# Antibody Fv variants against a helix-turn-helix protein

A phenylalanine, projecting from a helix beside a threonine, was the most distinctive residue of the site on this helix-turn-helix domain-containing protein from Pseudomonadota.

Target sequence: MDHVEISYRLRRIGKTQADIARNLGVSPGVVSNVIHGRITSFTVASHIAALIGHEVSELWPSIYVFRPRKIRGGER

Starting Fv: VH: EVQLVESGGGLVKPGGSLKLSCAASGFTIEDYFLSWVRQSPEKRLEWVATIDPDDGDPYYPDSVKGRFTISRDNAKNTLYLQMSSLRSDDTAIYYCTRTYPNGFYFEYWGQGTILTVSS VL: DIVVTQSPKFMSTSAGDRVSITCKARQDFVNVFNWYQQKPGQSPKLLIYRASKRFTGVPDRFTGSGSGTDFTLTISSVQSEDVADYFCQQGLIHPKTFGAGTKLELK

A model of the two together, with the target as the first chain:
């Protein structure tokens, strides 16, 4: 999924990058860079994935191909 | 089988320090988020630390930030919690947990180790 | 601070009854909300994650529901082994926080 689609889905649920940064205690620049795939942060990526109802590997397939782990945490 | 075994709890005076250990088996800690969660004598649960496996970045609530340090030794498959400047309200059972970050839920819990902070 | 208000604090019921435990907050957690069971003398165990998903080995009688600010754990037919404390937990907003717990007893 490209960064434009991720940003669109966050907007649809009324979540801004500033909201995400505040919720995680990180800078807004970190959030933007993770959305654009410029840096990796499994914490930030997983938070965004949870907000829009996806797995991290679905949003950034070339970056997090080995993560999340093969944990049986639940859904398909 | 996933197992987490905490150790290192004990009796410490206010202002003291203590390091907890959590030996993991059935999985490689290098690949997973790990957390410490404590339970007070009143049975209230409080998240106290998480370590991100990718970059080793730690996360803490304000209640323990600056006093507690989460760390790991991947070669020993062991998670640690270094605690300093201990207060009476740090008295709790400390649980080691494997955490799944999408949903931030605590999948598996150890048996816990008891810290008592008392004069 | 991120407060999750859990009710009731205590519940006394009969085997086979349907019971519900609720957690409410002022903040919107979407579906990033989890439930734990702690039997006497044991560590907590994960029951429900992301509002409605049962963790491995959790009986079908445990159902999670709700989203946003209101979440419910329902036990459709209480068994004797369900005597425990139950805790909810929001996983979205730093710092991650738990409800105060509900003690379930049988009459």
């Amino acid at each position: 999924m490209d960064h434009v689609e991720i940003s669109y889905r966050l907007r649809r649920i009324g979540k801004t990058q500033a909201d995400i940064a505040r919720n995680l205690g990180v800078s807004p620049g970190v959030v933007s860079n993770v959305i654009h795939g410029r840096i990796t942060s499994f914490t930030v990526a997983s938070h965004i994935a949870a907000l829009i109802g996806h797995e991290v590997s679905e949003l950034w397939p070339s970056i997090y191909v080995f993560r999340p782990r093969k944990i049986r945490g639940g859904e398909r | 089988e996933v197992q987490l075994v905490e150790s290192g709890g004990g009796l410490v005076k206010p202002g003291g320090s203590l390091k907890l250990s959590c030996a993991a088996s059935g999985f490689t800690i290098e690949d997973y988020f790990l957390s410490w969660v404590r339970q007070s004598p009143e049975k209230r649960l409080e998240w106290v630390a998480t370590i991100d496996p990718d970059d080793g970045d730690p996360y803490y609530p304000d209640s323990v930030k600056g006093r507690f340090t989460i760390s790991r030794d991947n070669a020993k498959n062991t998670l640690y919690l270094q605690m300093s400047s201990l207060r009476s309200d740090d008295t709790a059972i400390y649980y080691c947990t494997r955490t799944y970050p999408n949903g931030f839920y605590f999948e598996y819990w150890g048996q816990g180790t008891i810290l008592t902070v008392s004069s | 601070d991120i407060v999750v208000t859990q009710s009731p604090k205590f519940m006394s019921t009969s085997a086979g009854d349907r019971v519900s435990i609720t957690c409410k907050a002022r903040q919107d957690f979407v579906n990033v909300f989890n439930w734990y069971q702690q039997k006497p003398g044991q560590s907590p165990k994960l029951l429900i994650y992301r509002a409605s998903k049962r963790f491995t080995g959790v009986p079908d009688r445990f159902t999670g529901s709700g989203s946003g600010t209101d979440f419910t754990l329902t036990i459709s037919s209480v068994q004797s082994e369900d005597v425990a404390d139950y805790f909810c937990q929001q996983g979205l907003i730093h710092p991650k926080t738990f409800g105060a717990g509900t003690k379930l007893e049988l009459k």

All structures were predicted, and every binding outcome was computed from them rather than measured. Binder residues carry VH or VL, and unprefixed residues belong to the target. Numbering is sequential along each chain. Each variant was compared with the parent sequence, the best design up to that point.

## Variant 1

The variant with VH Phe33 to His, VL Val32 to Leu and VL Ile93 to Ser was predicted to engage the target more strongly than the starting Fv. VH His33 kept the contact with Phe42 and hydrogen-bonded to Thr43, which a phenyl ring could only rest against. The longer VL Leu32 reached Leu51 as well as Ala50, while VL Ser93 stayed against Asn23. The pose shifted, and VL Leu92 lost its Leu51 contact and its backbone hydrogen bond to His47. All three mutations were carried forward.

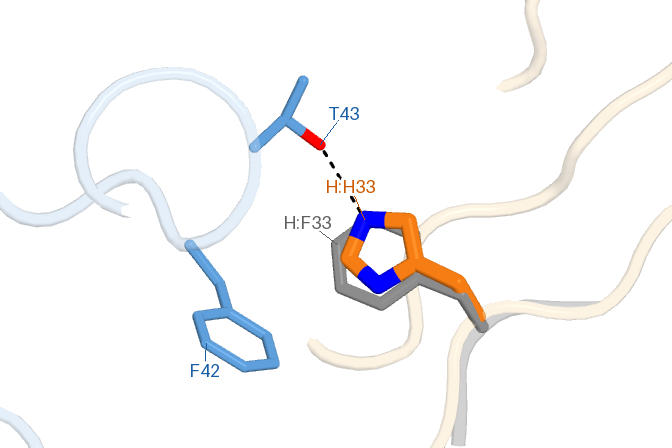
VH Phe33 to His beside Phe42 and Thr43, with the old side chain gray, the new one orange and target residues blue. Here and below, any dashes link polar atoms that lie close in one sampled model; the text counts only contacts that most of the models share.

## Variant 2

VH Asp54 to Phe, VH Tyr108 to Trp and VL Leu92 to Arg, against the parent sequence: predicted far worse. VH Asp54 had grazed Phe42, VL Leu92 had rested on Asn23, and VH Tyr108 had made no lasting contact. No reliable complex emerged, so the cause stayed open.

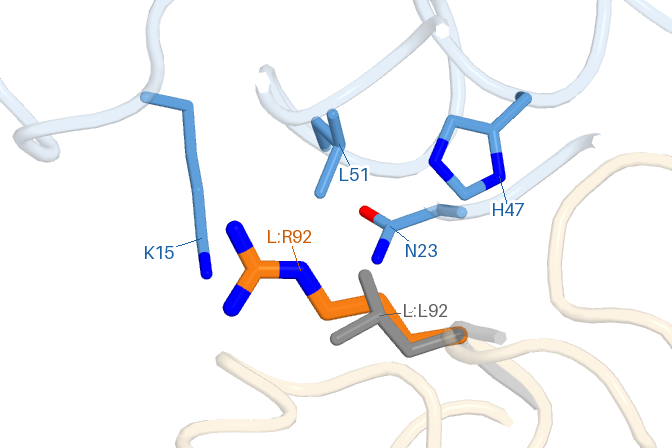
VL Leu92 to Arg, overlaid on the parent pose near Lys15, Asn23, His47 and Leu51.

## Variant 3

With the parent sequence as baseline, VH Asp52 to Leu, VL Asn31 to Arg and VL Arg50 to His sharply lowered predicted affinity. VH Asp52 had hydrogen-bonded to Thr43, VL Asn31 had brushed Ala50, and VL Arg50 had formed a salt bridge with Glu55. The variant could not be placed reliably, but a shorter, mostly neutral histidine would probably replace that bridge poorly.

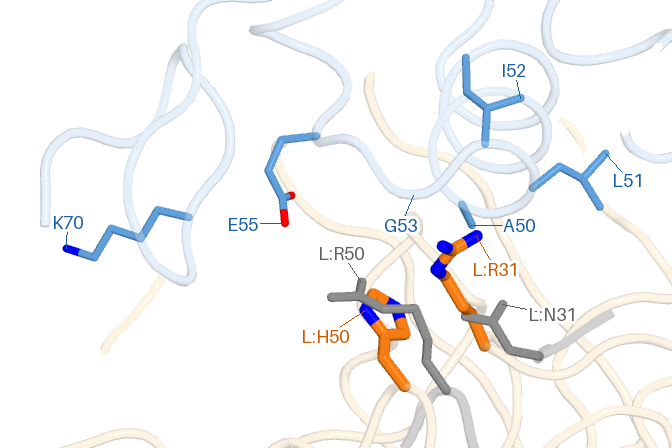
VL Arg50 to His and VL Asn31 to Arg near Ala50, Leu51 and Glu55.

## Variant 4

With VH Asn102 to Leu, VH Tyr108 to Trp and VL Leu32 to Tyr, modelled association seemed to deteriorate greatly, leaving no dependable pose. VH Asn102 had touched Ala50 and hydrogen-bonded to the His54 backbone, a bond no leucine side chain can make. Tyrosine may also have been too bulky for the Ala50 and Leu51 patch.

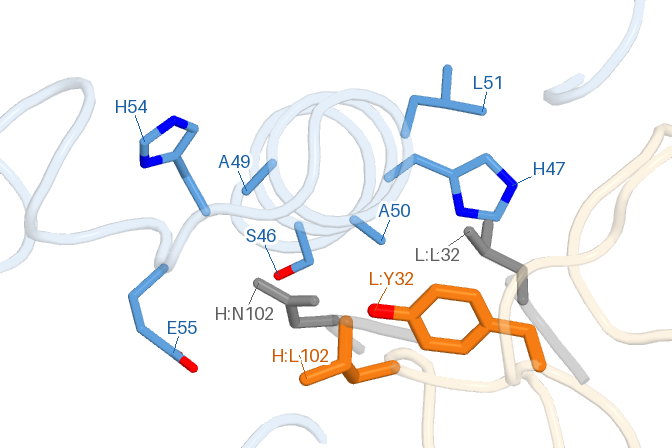
VH Asn102 to Leu and VL Leu32 to Tyr near Ala50, Leu51 and His54.

## Variant 5

The variant with VH Pro53 to Met, VH Phe104 to Trp and VL His94 to Leu was predicted to bind more strongly than the parent sequence. The larger VH Trp104 reached Thr43, where phenylalanine had made no steady contact. VH Met53 stayed on Phe42, and VL Leu94 kept the backbone hydrogen bond with Asn23 while offering Leu24 a nonpolar partner. In the shifted pose, VH Asp52 bonded to the Thr43 backbone and VH His33 left Phe42. This became the parent sequence.

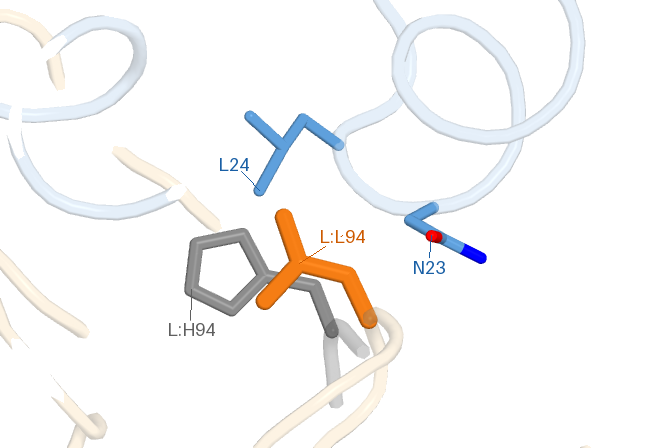
VL His94 to Leu beside Asn23 and Leu24.

## Variant 6

VH Asp54 to Glu, VH Asp57 to Thr and VH Gly103 to Ala, against the parent sequence: predicted worse. VH Glu54 added a hydrogen bond to the Phe42 backbone, while the other two new residues made no steady contact. However, hydrogen bonds were lost from VH Asp52 to the Thr43 backbone, VH Tyr100 to Glu55 and VH Asn102 to the His54 backbone, which probably outweighed the gain.

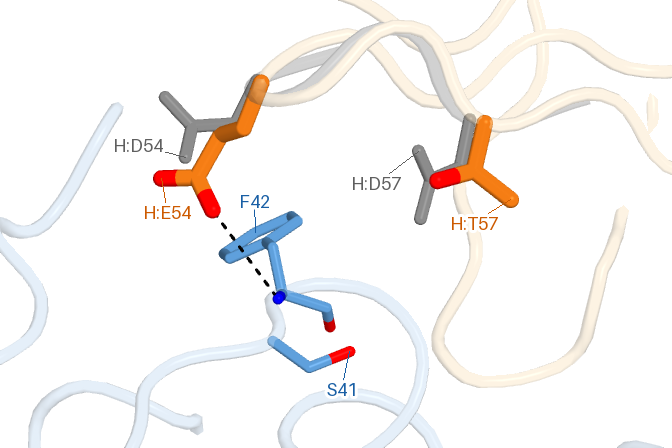
VH Asp54 to Glu and VH Asp57 to Thr near Ser41 and Phe42.

## Variant 7

Relative to the parent sequence, VH Asp54 to Glu and VH Gly103 to Ala greatly lowered predicted affinity. VH Glu54 bonded to the Phe42 backbone and formed a salt bridge with Arg67, but the pose moved and the same hydrogen bonds vanished as in variant 6. Both variants had replaced the glycine, whose flexibility may have helped CDR-H3 position its polar groups.

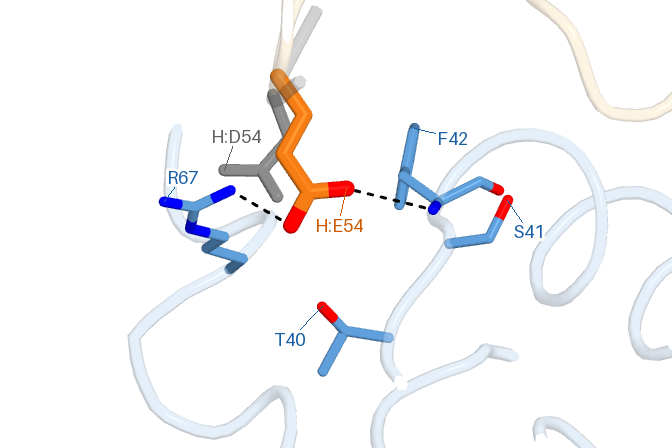
VH Asp54 to Glu with Thr40, Ser41, Phe42 and Arg67.

## Variant 8

With VH Asp54 to Glu, VH Pro58 to Thr and VL Phe29 to Val, modelled association seemed to weaken. VH Glu54 traded Phe42 for a salt bridge with Arg67. As the pose shifted, VH Tyr59 left Thr43, VH Asp52 lost its bond to that residue's backbone, and VH Tyr100 lost its bond to Glu55. The other two mutated positions had no steady target contact, though they may have shaped their loops.

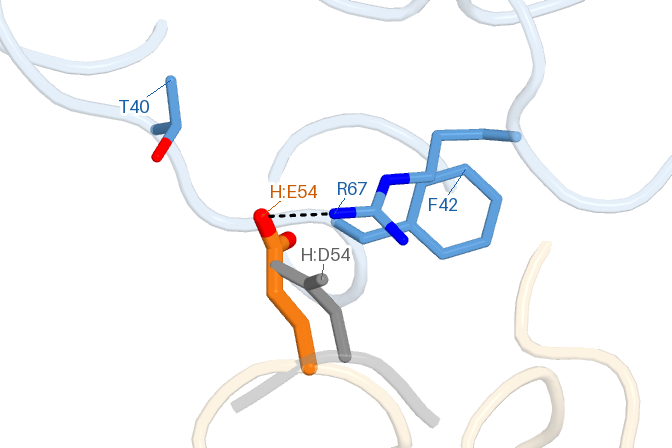
VH Asp54 to Glu with Thr40, Phe42 and Arg67.

## Variant 9

The variant with VH Asp31 to Asn and VL Gly91 to Tyr was predicted to engage the target far less strongly than the parent sequence. VH Asp31 had lain against Arg69, and VL Gly91 had just reached His47. Lost charge attraction and crowding by the new ring were both plausible, but there was no trustworthy pose to check.

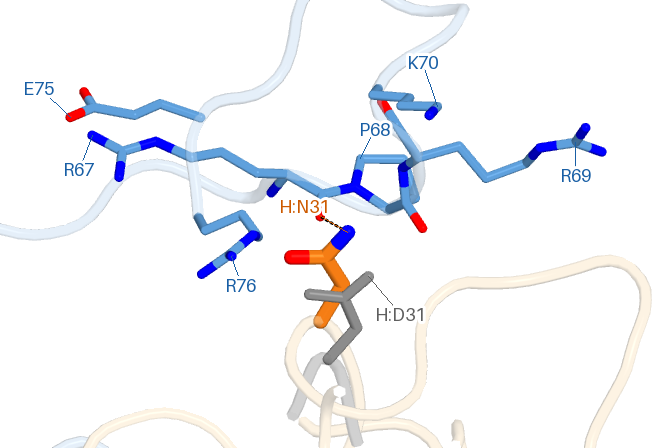
VH Asp31 to Asn near Arg67, Pro68, Arg69 and Lys70.

## Variant 10

VH Tyr32 to Trp, VL Leu92 to Tyr and VL Ser93 to Phe, against the parent sequence: predicted far worse. VH Tyr32 had only brushed Arg69, whereas both VL residues had contacted Asn23. Adjacent aromatic rings may have overfilled that space, although the complex was too uncertain to show it.

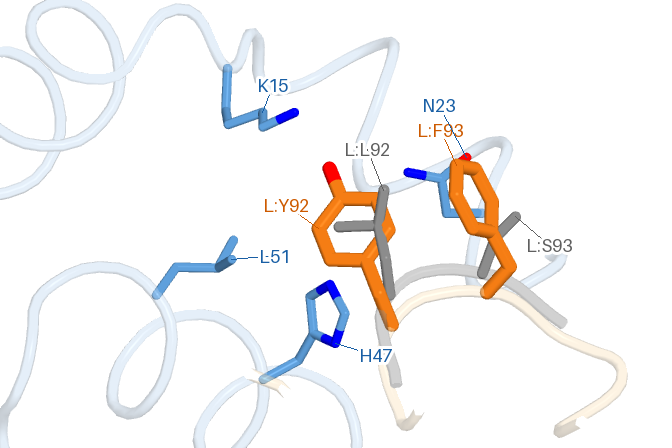
VL Leu92 to Tyr and VL Ser93 to Phe near Asn23, His47 and Leu51.

## Variant 11

With the parent sequence as baseline, VH Tyr32 to Gln, VL Gly91 to Gln and VL Leu92 to Val steeply lowered computed affinity. The original residues had lain by Arg69, His47 and Asn23, respectively. As in variant 9, a side chain replaced VL Gly91 and no convincing pose resulted, suggesting limited room there, though neither variant isolated that mutation.

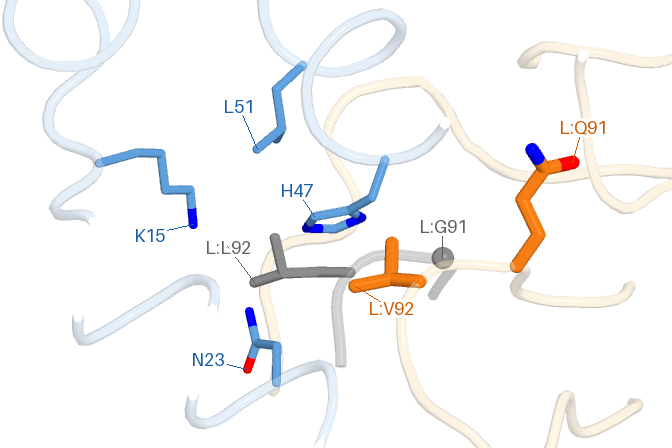
VL Leu92 to Val and VL Gly91 to Gln near Asn23 and His47.

## Variant 12

With VL Phe29 to Val, VL Ser93 to Asn and VL Leu94 to His, modelled association seemed to deteriorate greatly. VL Asn93 added a hydrogen bond to Asn23, and VL His94 retained the leucine's contacts. The damage may have come from the shifted pose, in which VH Tyr100 lost its Glu55 bond, VH Pro101 left Ser46 and VH Asn102 left Ala50.

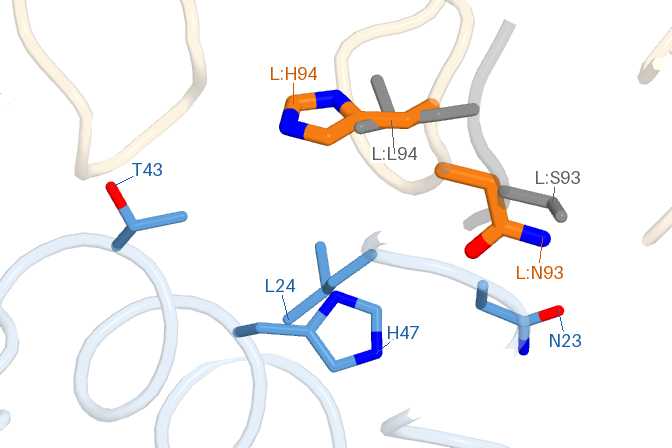
VL Leu94 to His and VL Ser93 to Asn near Asn23 and Leu24.

## Variant 13

The variant with VH Asp31 to Trp, VH Asn102 to Thr and VL Asp28 to Ser was predicted to bind far less strongly than the parent sequence. Its pose was unresolved. VH Asp31 had contacted Arg69, and VL Asp28 had bonded to Lys15 through its own backbone. Threonine, though polar, may have been too short to reach the His54 backbone as VH Asn102 had.

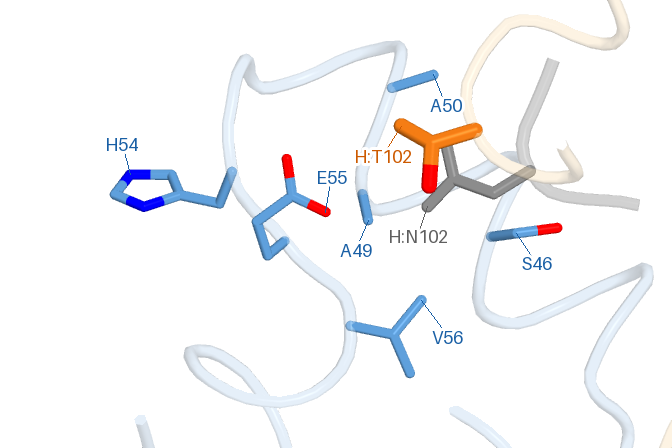
VH Asn102 to Thr near Ser46, Ala50 and His54.

## Variant 14

VH Asp54 to Glu and VL Lys96 to Leu, against the parent sequence: predicted better. VH Glu54 only grazed Phe42, and VL position 96 made no steady contact before or after. The gains lay elsewhere: VH Trp104 met Leu24 and hydrogen-bonded to His47, as did the VL Leu92 backbone. Because VH Glu54 had also appeared in three weaker variants, removing the lysine's charge seemed the likelier cause, though it was never tested alone. Both mutations were kept.

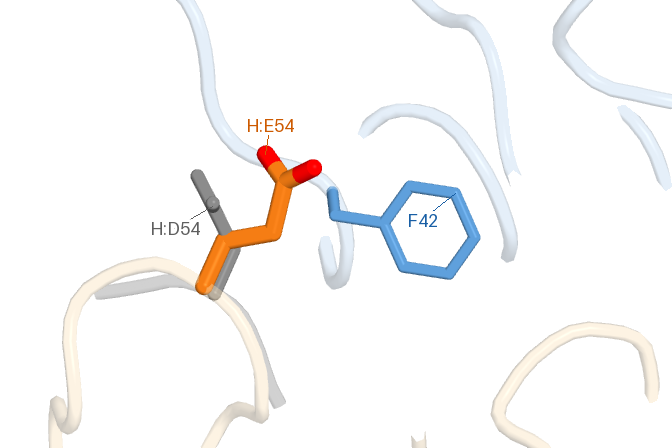
VH Asp54 to Glu beside Phe42.

## Variant 15

Relative to the new parent sequence, VH Tyr59 to Gln, VL Ser93 to Leu and VL Leu94 to Phe lowered predicted affinity. VH Gln59 gave up the tyrosine's packing against Thr43, VL Leu93 scarcely reached Asn23, and VL Phe94 contacted Asn23 but not Leu24. Backbone hydrogen bonds from VL Asp28 to Lys15 and VL Leu92 to His47 also disappeared, perhaps because the bulkier CDR-L3 fitted less well.

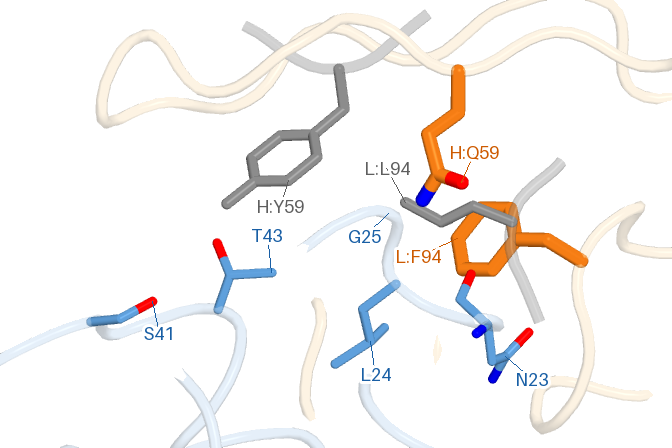
VL Leu94 to Phe and VH Tyr59 to Gln near Asn23, Leu24 and Thr43.

## Variant 16

With VL Leu32 to Val, VL Ser93 to Ile and VL Leu94 to His, all returns to starting residues, modelled association seemed to weaken greatly. VL Val32 kept Ala50 but fell short of Leu51, and VL Leu92 moved from Asn23 to Leu51. VL Ile93 and VL His94 retained their predecessors' partners, so the contacts only partly explained so large a drop.

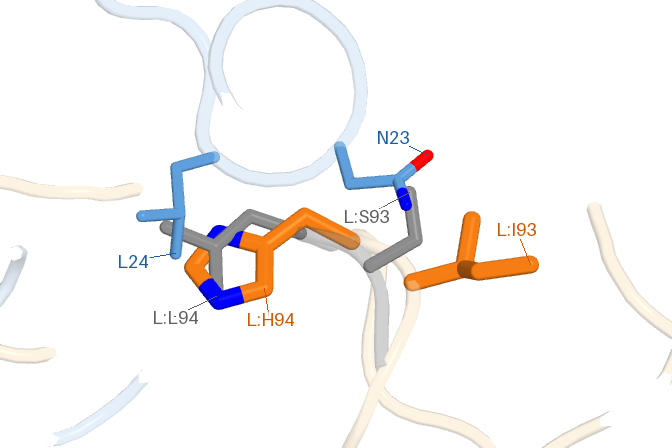
VL Leu94 to His and VL Ser93 to Ile beside Asn23 and Leu24.

## Variant 17

The variant with VH Glu54 to Asp, VH Tyr105 to Arg and VL Asn31 to Arg was predicted to engage the target more strongly than the parent sequence. Neither arginine made steady contact, and VH Asp54 merely brushed Phe42, so the benefit was probably indirect. VH Pro101 gained Thr43, and VH Asn102 settled against Ser46 and bonded to its backbone, while VH Asp52 and VH Tyr59 lost contacts with Thr43. All three mutations were kept, making VL Arg31 a less likely culprit in variant 3.

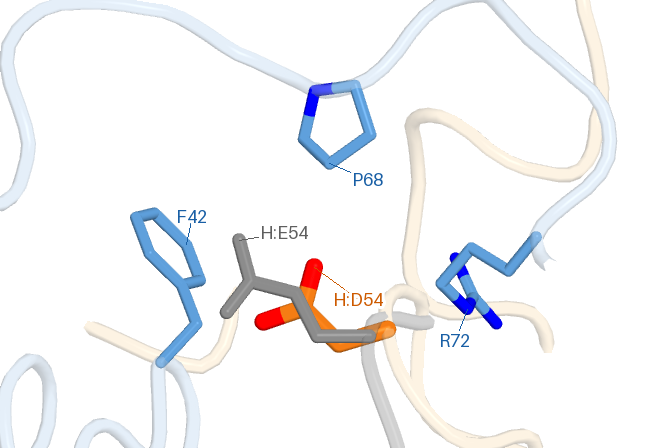
VH Glu54 to Asp with Phe42, Pro68 and Arg72.

## The resulting design

The best design overall was variant 17, which built on variants 1, 5 and 14 and was predicted to bind far better than the starting Fv, with a confidently modelled interface.

Final Fv: VH: EVQLVESGGGLVKPGGSLKLSCAASGFTIEDYHLSWVRQSPEKRLEWVATIDMDDGDPYYPDSVKGRFTISRDNAKNTLYLQMSSLRSDDTAIYYCTRTYPNGWRFEYWGQGTILTVSS VL: DIVVTQSPKFMSTSAGDRVSITCKARQDFVRLFNWYQQKPGQSPKLLIYRASKRFTGVPDRFTGSGSGTDFTLTISSVQSEDVADYFCQQGLSLPLTFGAGTKLELK

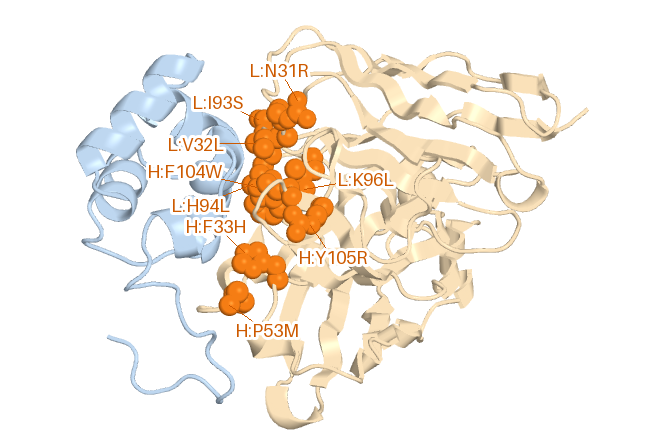
The whole final complex, with the target pale blue, the binder pale orange and side chains that differ from the start as orange spheres.

## What this target wants from a binder

The predictions favored a CDR-H3 combining packing with hydrogen bonds: VH Tyr100 to Glu55, VH Asn102 to the Ser46 and His54 backbones, and VH Trp104 to His47, with its ring against Leu24 and Thr43. Polar VH His33 suited Thr43, while nonpolar VH Met53 and VH Pro101 covered Phe42. Charges were matched by VH Asp31 near Arg69 and VL Arg50 at Glu55.

On VL, they favored leucines at 32, for Ala50 and Leu51, and at 94, for Leu24, with VL Leu92 and a small VL Ser93 beside Asn23. VL Leu96 accompanied a gain without steady contact of its own.

They disfavored variants that replaced VH Asn102, VH Gly103 or VL Gly91, or put aromatic rings at VL 32 or VL 92 to 94. New bonds from VH position 54 did not make up for lost CDR-H3 hydrogen bonds. Because the mutations came in groups, each single-position preference remained an inference.